# Nanobody variants against a bacterial methylated-DNA--[protein]-cysteine S-methyltransferase

The nanobody covered a surface of helices and adjoining loops on a bacterial methylated-DNA--[protein]-cysteine S-methyltransferase, where aromatic and aliphatic side chains lay among charged ones. All structures and changes in binding described here were computed, and none was measured.

Target sequence: MKEKSPTAERSPRWQAIYEVVARIPYGRVATYGQVAALAGYPGRARQVGYALAGMPEDLDLPWHRVINAQGEVSPRTWTKIHEFQQVLLEREGIVFKGVRLDLKCYRWEPEDS

Starting nanobody: EVQLVESGGGLVQPGGSLTLSCAASGFSVRSAIMAWYRQAPGKKRELVAGIVNNGETIYMDSVKGRFTISRDNAKNSVYLQMNSLRAEDTAVYYCARIPLALGIESDSEDSWGQGTLVTVSS

A model of the two together, with the target as the first chain:
Amino acid sequence: MKEKSPTAERSPRWQAIYEVVARIPYGRVATYGQVAALAGYPGRARQVGYALAGMPEDLDLPWHRVINAQGEVSPRTWTKIHEFQQVLLEREGIVFKGVRLDLKCYRWEPEDS
Amino acid sequence: EVQLVESGGGLVQPGGSLTLSCAASGFSVRSAIMAWYRQAPGKKRELVAGIVNNGETIYMDSVKGRFTISRDNAKNSVYLQMNSLRAEDTAVYYCARIPLALGIESDSEDSWGQGTLVTVSS
Repeated sequence: MKEKSPTAERSPRWQAIYEVVARIPYGRVATYGQVAALAGYPGRARQVGYALAGMPEDLDLPWHRVINAQGEVSPRTWTKIHEFQQVLLEREGIVFKGVRLDLKCYRWEPEDS
Repeated sequence: EVQLVESGGGLVQPGGSLTLSCAASGFSVRSAIMAWYRQAPGKKRELVAGIVNNGETIYMDSVKGRFTISRDNAKNSVYLQMNSLRAEDTAVYYCARIPLALGIESDSEDSWGQGTLVTVSS
């Protein structure tokens, strides 16, 4: 299989991921795994990271509301972006201890079924 | 091709003001995530101010209230207005476009301009 650069143009998988991210409410967060599962691709958390990294610049999604499973603003990303993400979440009322928030308090709980 | 050209640096007295400019080409600043970084001698490069794709701004604590980041879409440029300058603001200032590399490795982090030197000294 050959994936084309720049596949940021709306592949069905990336479109599904973007639609889930768009639904994350103000003041709430979703983990990468949660976004993947809701998009129909459980177990594909890494694909969420790729889709966000490839997001068209004119698409205004709440990318800052996607975090890792530990409730962190992604310590594996470069230092440049984590400060942006944390500040944006704090503006929404989310409280951090260091780089970690309490997922029990802030995880998005969409309707299950 | 992406290019960023910083200008406006110089020598200024403590308490003074200076405006830095960043002219961008190869992309639109309108919806980009843009930032100013600085690097003082012997220190690591640090984020000073940023403006995200929807226009919201962030600032490091030590510059909050003194510095203002803005963009001018008609000139495809980003600015850093620096007021109440202090000796510790002395550094080379860099404009940067910040890619959304959440949760993955990024190969785009080396896109730095030449920078513009700001010296705050009596």

Residues were numbered sequentially along each chain, without an antibody numbering scheme. Each design was made from, and compared with, the best sequence so far, called the reference.

(1) N53Y/I58V altered CDR2, where Asn53 grazed target Leu59, Asp60 and Trp63, and Ile58 rested on target Phe84 and Val87. The design was inferior by the score. No reliable pose emerged, but valine may have covered the hydrophobic pair less well, or the rigid tyrosine ring may have fitted poorly.

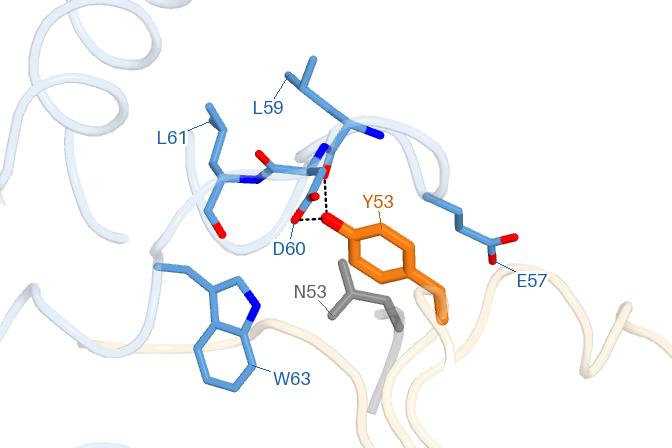
N53Y near target Leu59, Asp60 and Trp63, with the old side chain gray, the new one orange and target residues blue. These views use one predicted model apiece and draw its polar contacts as dashes; the text goes by what most predictions agree on, which may be fewer bonds.

(2) G50W/E109F replaced a CDR2 glycine that scarcely reached target Phe84 and a CDR3 glutamate that lay against target Trp78 and hydrogen-bonded through its backbone to target Lys80. The predicted effect was strongly negative. The complex could not be placed with confidence; an indole may have needed more room than the glycine site offered.

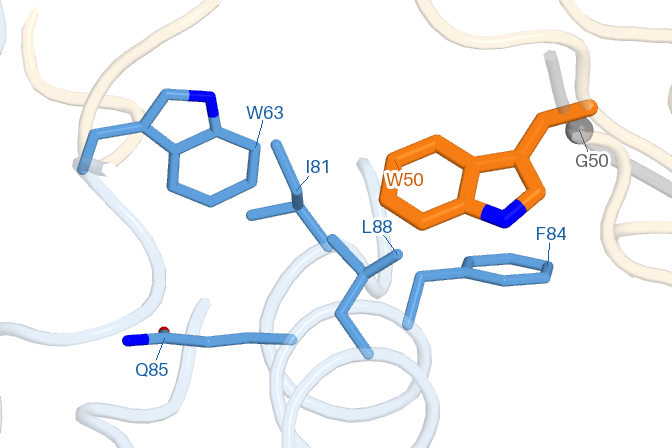
G50W with target Trp63, Phe84 and Leu88.

(3) I104V/E109S shortened two CDR3 residues: Ile104, which contacted target Gly49 and Tyr50, and Glu109, beside target Trp78 and Lys80. The predicted effect was neutral, and the reference was retained. Val104 kept both partners and added target Arg46, while Ser109 made no lasting contact. Either both changes mattered little or they offset each other.

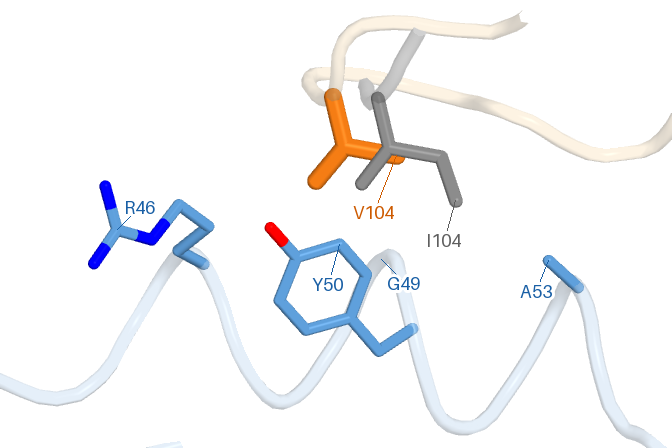
I104V with target Arg46, Gly49 and Tyr50.

(4) In E56V/L100Y, the original glutamate formed a salt bridge with target Arg91, and the leucine touched target Trp63 and shared a backbone hydrogen bond with target Ala53. By the model, this design was less likely to bind. Its pose was uncertain, but valine could not supply the charge pair, and tyrosine may have crowded the leucine site.

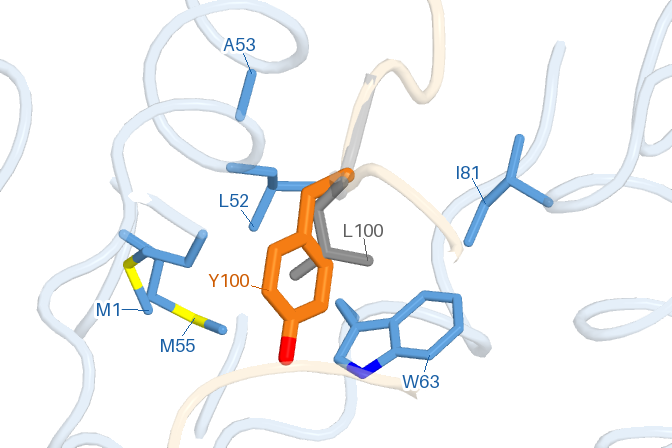
L100Y with target Ala53, Trp63 and Ile81.

(5) N53R/I104V changed Asn53, in marginal contact with target Leu59, Asp60 and Trp63, and Ile104, on target Gly49 and Tyr50. The design was superior by the score and became the reference. Arg53 hydrogen-bonded to the backbone of target Pro56 and Leu59, and Val104 preserved the existing packing. Binder Tyr37 and Leu47 gained hydrogen bonds to target Lys80 and Glu83, respectively. Arginine's long, flexible reach toward loop carbonyls plausibly helped, although it was not tested alone.

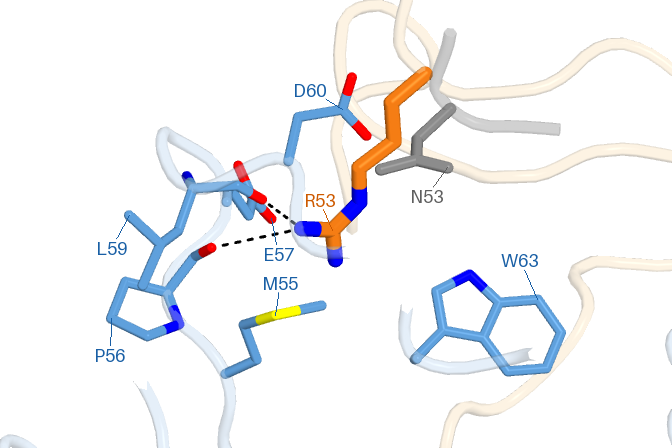
N53R with target Pro56, Leu59 and Asp60.

(6) S28I/I98W involved CDR1 Ser28, which had no steady partner, and CDR3 Ile98, seated against target Lys80, Ile81 and Phe84. Binding became much less likely, by the model. No dependable pose was obtained, but tryptophan was probably too large for a site already bordered by three helix residues.

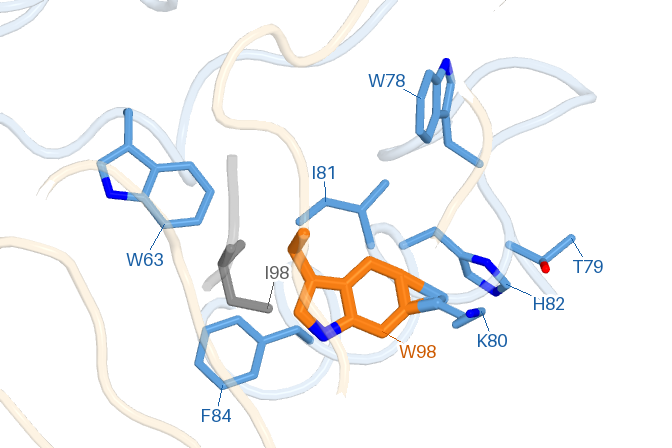
I98W with target Lys80, Ile81 and Phe84.

(7) S28G/E105P replaced the same unengaged serine and CDR3 Glu105, which brushed target Trp78. The predicted effect was negative. Gly28 found no partner, Pro105 only skimmed target Arg46 and Trp78, and binder Met60 lost contact with target Val87. Glycine loosens a backbone and proline restricts it, so altered loop shape was a possible cause.

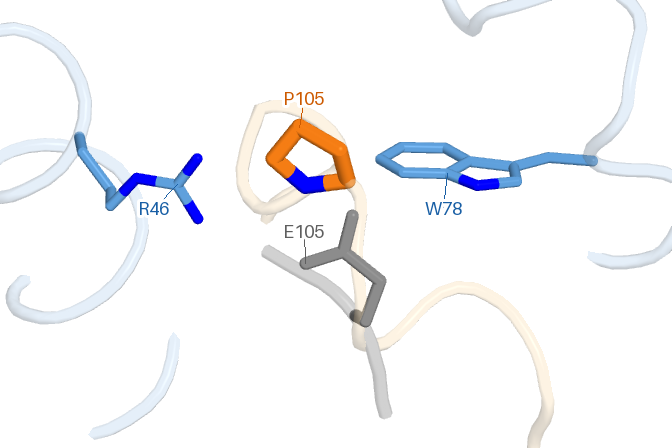
E105P near target Arg46 and Trp78, with the old binder laid onto the new pose.

(8) N54R/P99F enlarged two lightly engaged binder residues, Asn54 near target Asp60 and Pro99 near target Ile81. The design was markedly inferior by the score and lacked a trustworthy pose. Any attraction between arginine and aspartate may have been outweighed by a poor fit of either new side chain.

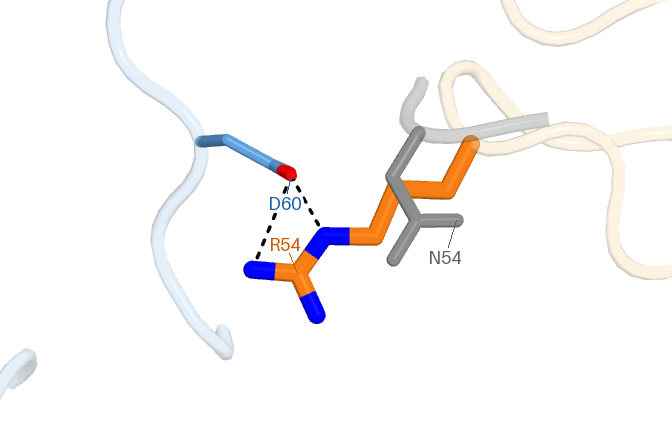
N54R with target Asp60.

(9) V52L/L102Q changed Val52, which lay on target Phe84, and Leu102, then against target Tyr32 and Ile81. The predicted effect was positive, and both replacements were carried forward. Leu52 reached target Leu88 as well as Phe84. Gln102 stayed against target Tyr32, hydrogen-bonding to it through its own backbone, and also bonded to target Gln85 and the backbone of target Asn68 and Glu72. Wider hydrophobic coverage and the polar bonds could each have contributed.

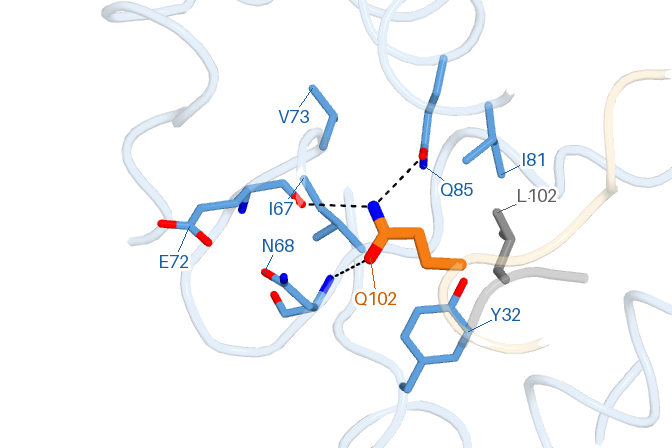
L102Q with target Tyr32, Asn68, Glu72 and Gln85.

(10) P99L/A101L placed two leucines in CDR3, where Pro99 now contacted target Ile81 and Ala101 met target Tyr32 and Gly49. The design was more likely to bind, by the model, and became the reference. The pose shifted: the Leu99 backbone hydrogen-bonded to target Thr79, and Leu101 covered target Trp78 and Thr79. Binder Asn54 gained a bond to target Asp60, and binder Tyr37 switched its bond from target Lys80 to Glu83, which binder Leu47 released. Removing proline while adding nonpolar surface may have let CDR3 settle against the target loop.

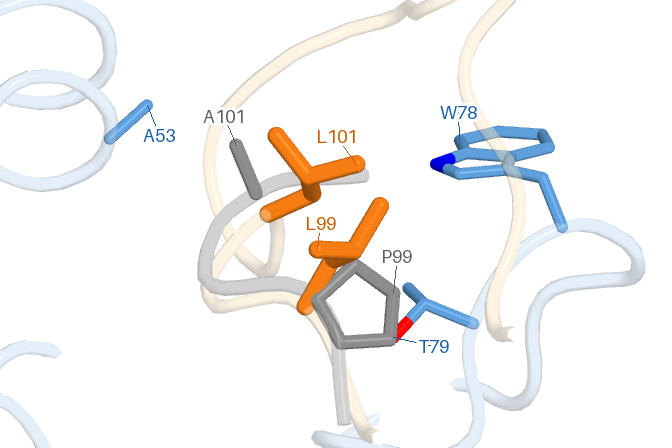
P99L/A101L near target Trp78 and Thr79, with the old binder laid onto the new pose.

(11) S31D/I98V replaced Ser31, hydrogen-bonded to target Glu57, and Ile98, on target Lys80, Ile81 and Phe84. By the score, the design was far inferior. Asp31 put a negative charge beside target Glu57, Val98 no longer reached target Lys80, and binder Leu99 and Gln102 lost backbone bonds to target Thr79 and Arg76. Repulsion and thinner packing were both plausible causes.

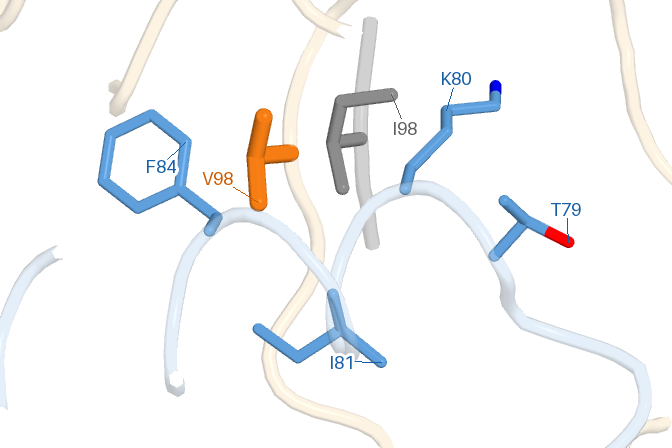
I98V with target Lys80, Ile81 and Phe84.

(12) I58Y/L101I changed the isoleucine covering target Phe84 and Val87 and the leucine covering target Trp78 and Thr79. A large negative effect was predicted, with no well-defined pose. Tyrosine may have been too bulky against the helix, or isoleucine's branch near the backbone may have disturbed CDR3.

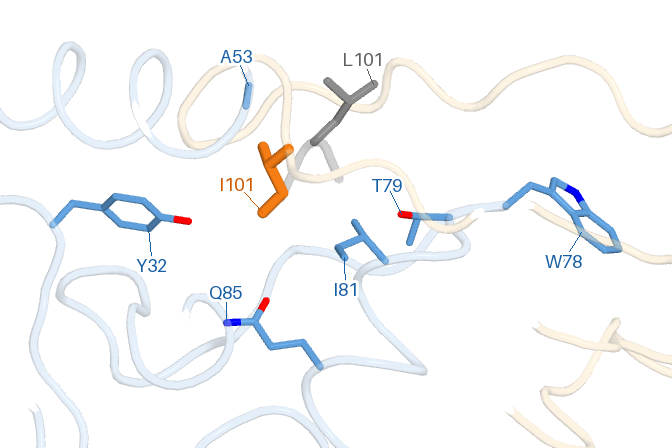
L101I with target Trp78 and Thr79.

(13) A35Q/E109W enlarged Ala35, which touched target Phe84, and Glu109, which touched target Trp78. The model rated binding much less likely and gave no secure placement. Glutamine may have forced a polar group into a small nonpolar space, and an aromatic residue at binder position 109 was again suspect, as in design 2.

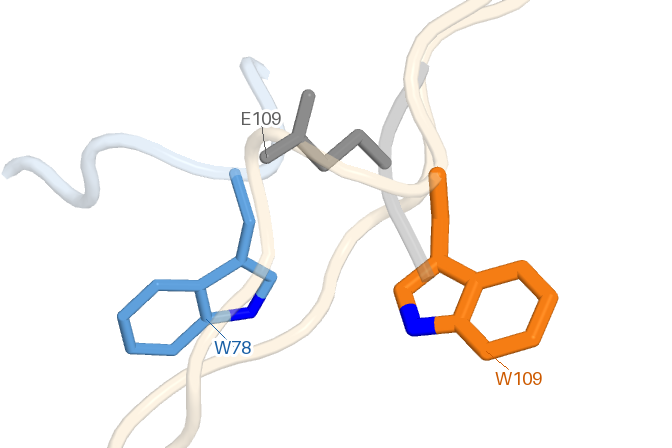
E109W near target Trp78, with the variant laid onto the earlier design's pose.

(14) G50E/L52W altered Gly50, at the edge of target Phe84, and Leu52, against target Phe84 and Leu88. This design was greatly inferior by the score. Its geometry remained uncertain, although a buried charge or an oversized ring could have disrupted this hydrophobic patch.

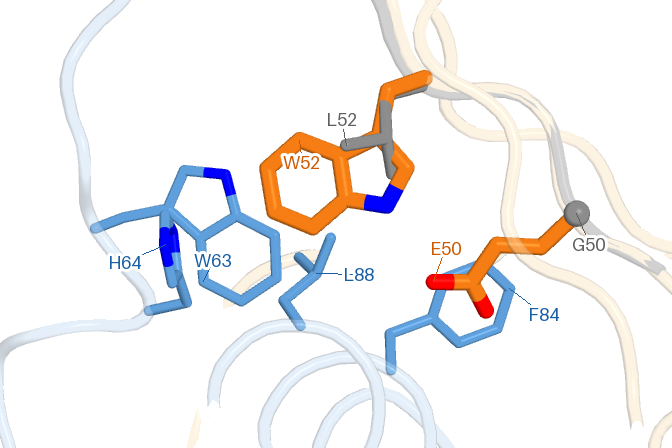
G50E/L52W near target Phe84 and Leu88, with the variant laid onto the earlier design's pose.

(15) G50Y/N54Y put tyrosines in place of Gly50, just within reach of target Phe84, and Asn54, hydrogen-bonded to target Asp60. The predicted effect was strongly negative, and no reliable pose resulted. All three larger residues at binder position 50 had accompanied large losses, suggesting a lack of room, though each came with a second replacement.

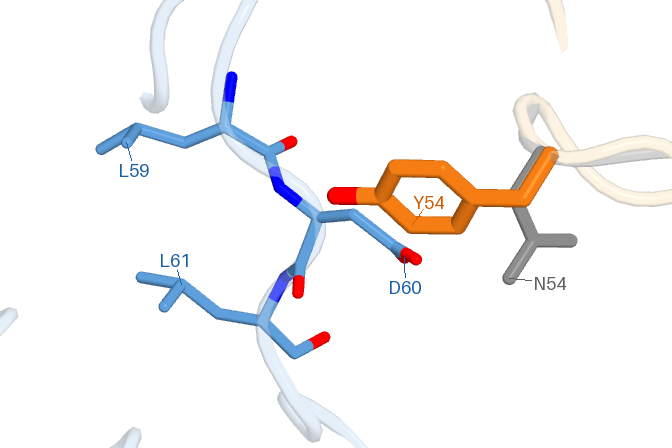
N54Y near target Leu59, Asp60 and Leu61, with the variant laid onto the earlier design's pose.

(16) L52V/S106M restored valine where Leu52 spanned target Phe84 and Leu88, and replaced Ser106, which grazed target Trp78. By the model, the design was far less likely to bind, and its pose was unresolved. Valine presumably fell short of target Leu88, but earlier references had accommodated it, so methionine may have shared responsibility.

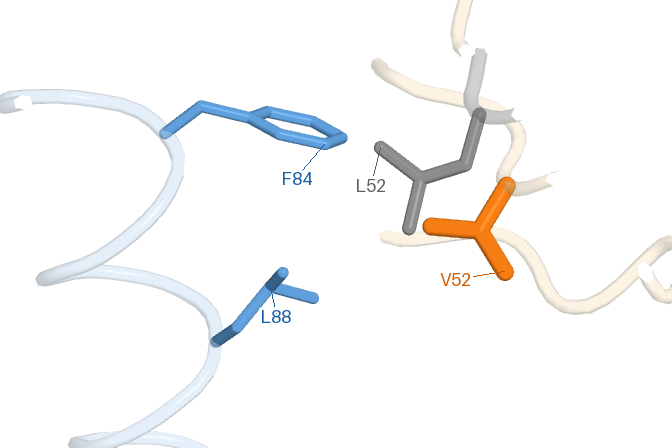
L52V with target Phe84 and Leu88.

(17) N54R/E105D changed Asn54, bonded to target Asp60, and Glu105, by now resting on target Trp78. The result was inferior by the score. Arg54 still touched target Asp60 but bonded to the backbone of target Asp58, forming no salt bridge, and Asp105 had no steady contact. Binder Ser31 and Arg53 lost bonds to target Glu57 and Met55. Disturbed loop bonding or reduced tryptophan coverage could have accounted for the decline.

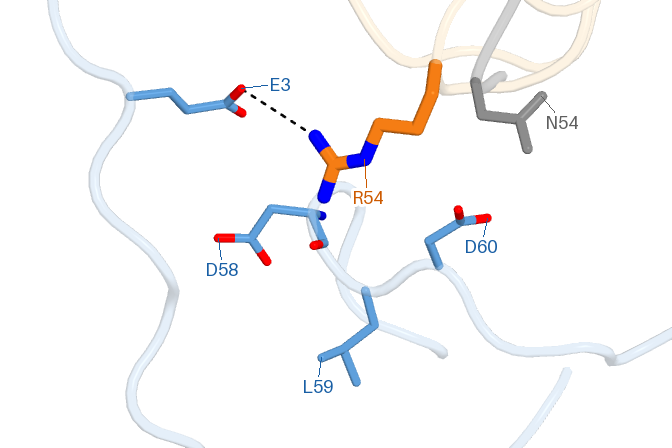
N54R with target Asp58 and Asp60.

(18) L100V/S106L replaced Leu100, lodged against target Trp63 and Ile81, and Ser106, on the fringe of target Trp78. The predicted effect was negative and large. Without a credible pose the cause stayed open: valine may have left a gap, or binder position 106 may have had little room for a larger nonpolar residue, consistent with design 16.

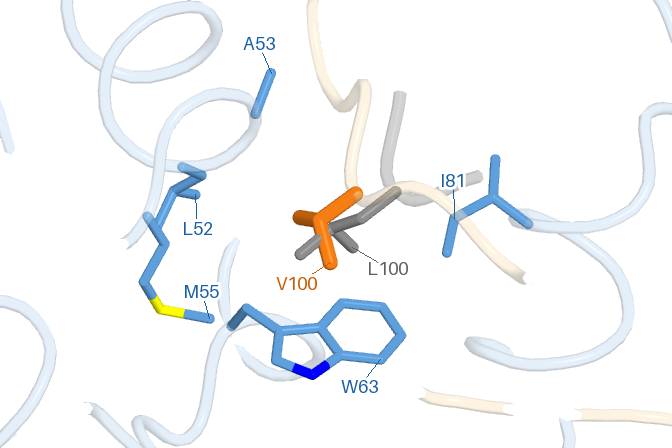
L100V with target Trp63 and Ile81.

Design 10 was the best overall and was far superior to the start by the score. It carried V52L/N53R/P99L/A101L/L102Q/I104V, and its interface was predicted with confidence.

Final nanobody: EVQLVESGGGLVQPGGSLTLSCAASGFSVRSAIMAWYRQAPGKKRELVAGILRNGETIYMDSVKGRFTISRDNAKNSVYLQMNSLRAEDTAVYYCARILLLQGVESDSEDSWGQGTLVTVSS

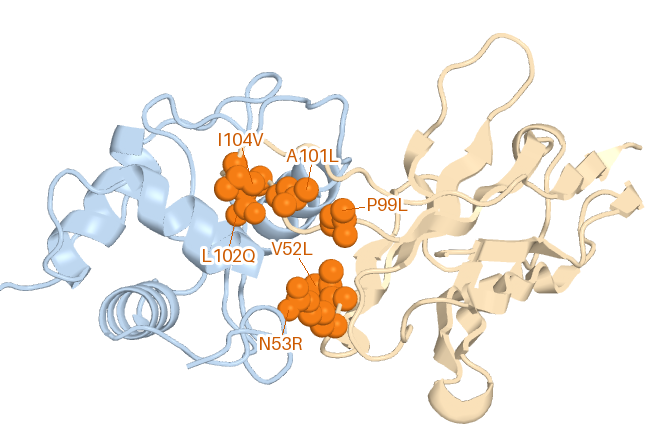
The final complex, with the target pale blue, the binder pale orange and side chains that differ from the start as orange spheres.

The predictions favored close, mostly aliphatic coverage of target Phe84 and its helix neighbors, supplied by binder Ile33, Ala35, Leu47, Leu52, Ile58 and Ile98, with Gly50 apparently leaving room. In CDR3, they favored leucines: Leu100 against target Trp63 and Ile81, and Leu99 and Leu101 along the target loop bearing Trp78 and Thr79.

Around this core, the preferred design matched polar groups to the target. Binder Ser31, Asn54 and Glu56 paired with target Glu57, Asp60 and Arg91, respectively, while the long hydrogen-bond donors Arg53 and Gln102 reached the target backbone, at Met55 and Trp63 in the final pose.

Because replacements came in pairs, preferences at single positions remained inferences. Within that limit, the predictions favored avoiding added bulk at binder positions 35, 50 and 106, aromatic rings at 52, 58, 98, 100 and 109, shortening to valine at 52, 58, 98 and 100, and a negative charge facing target Glu57.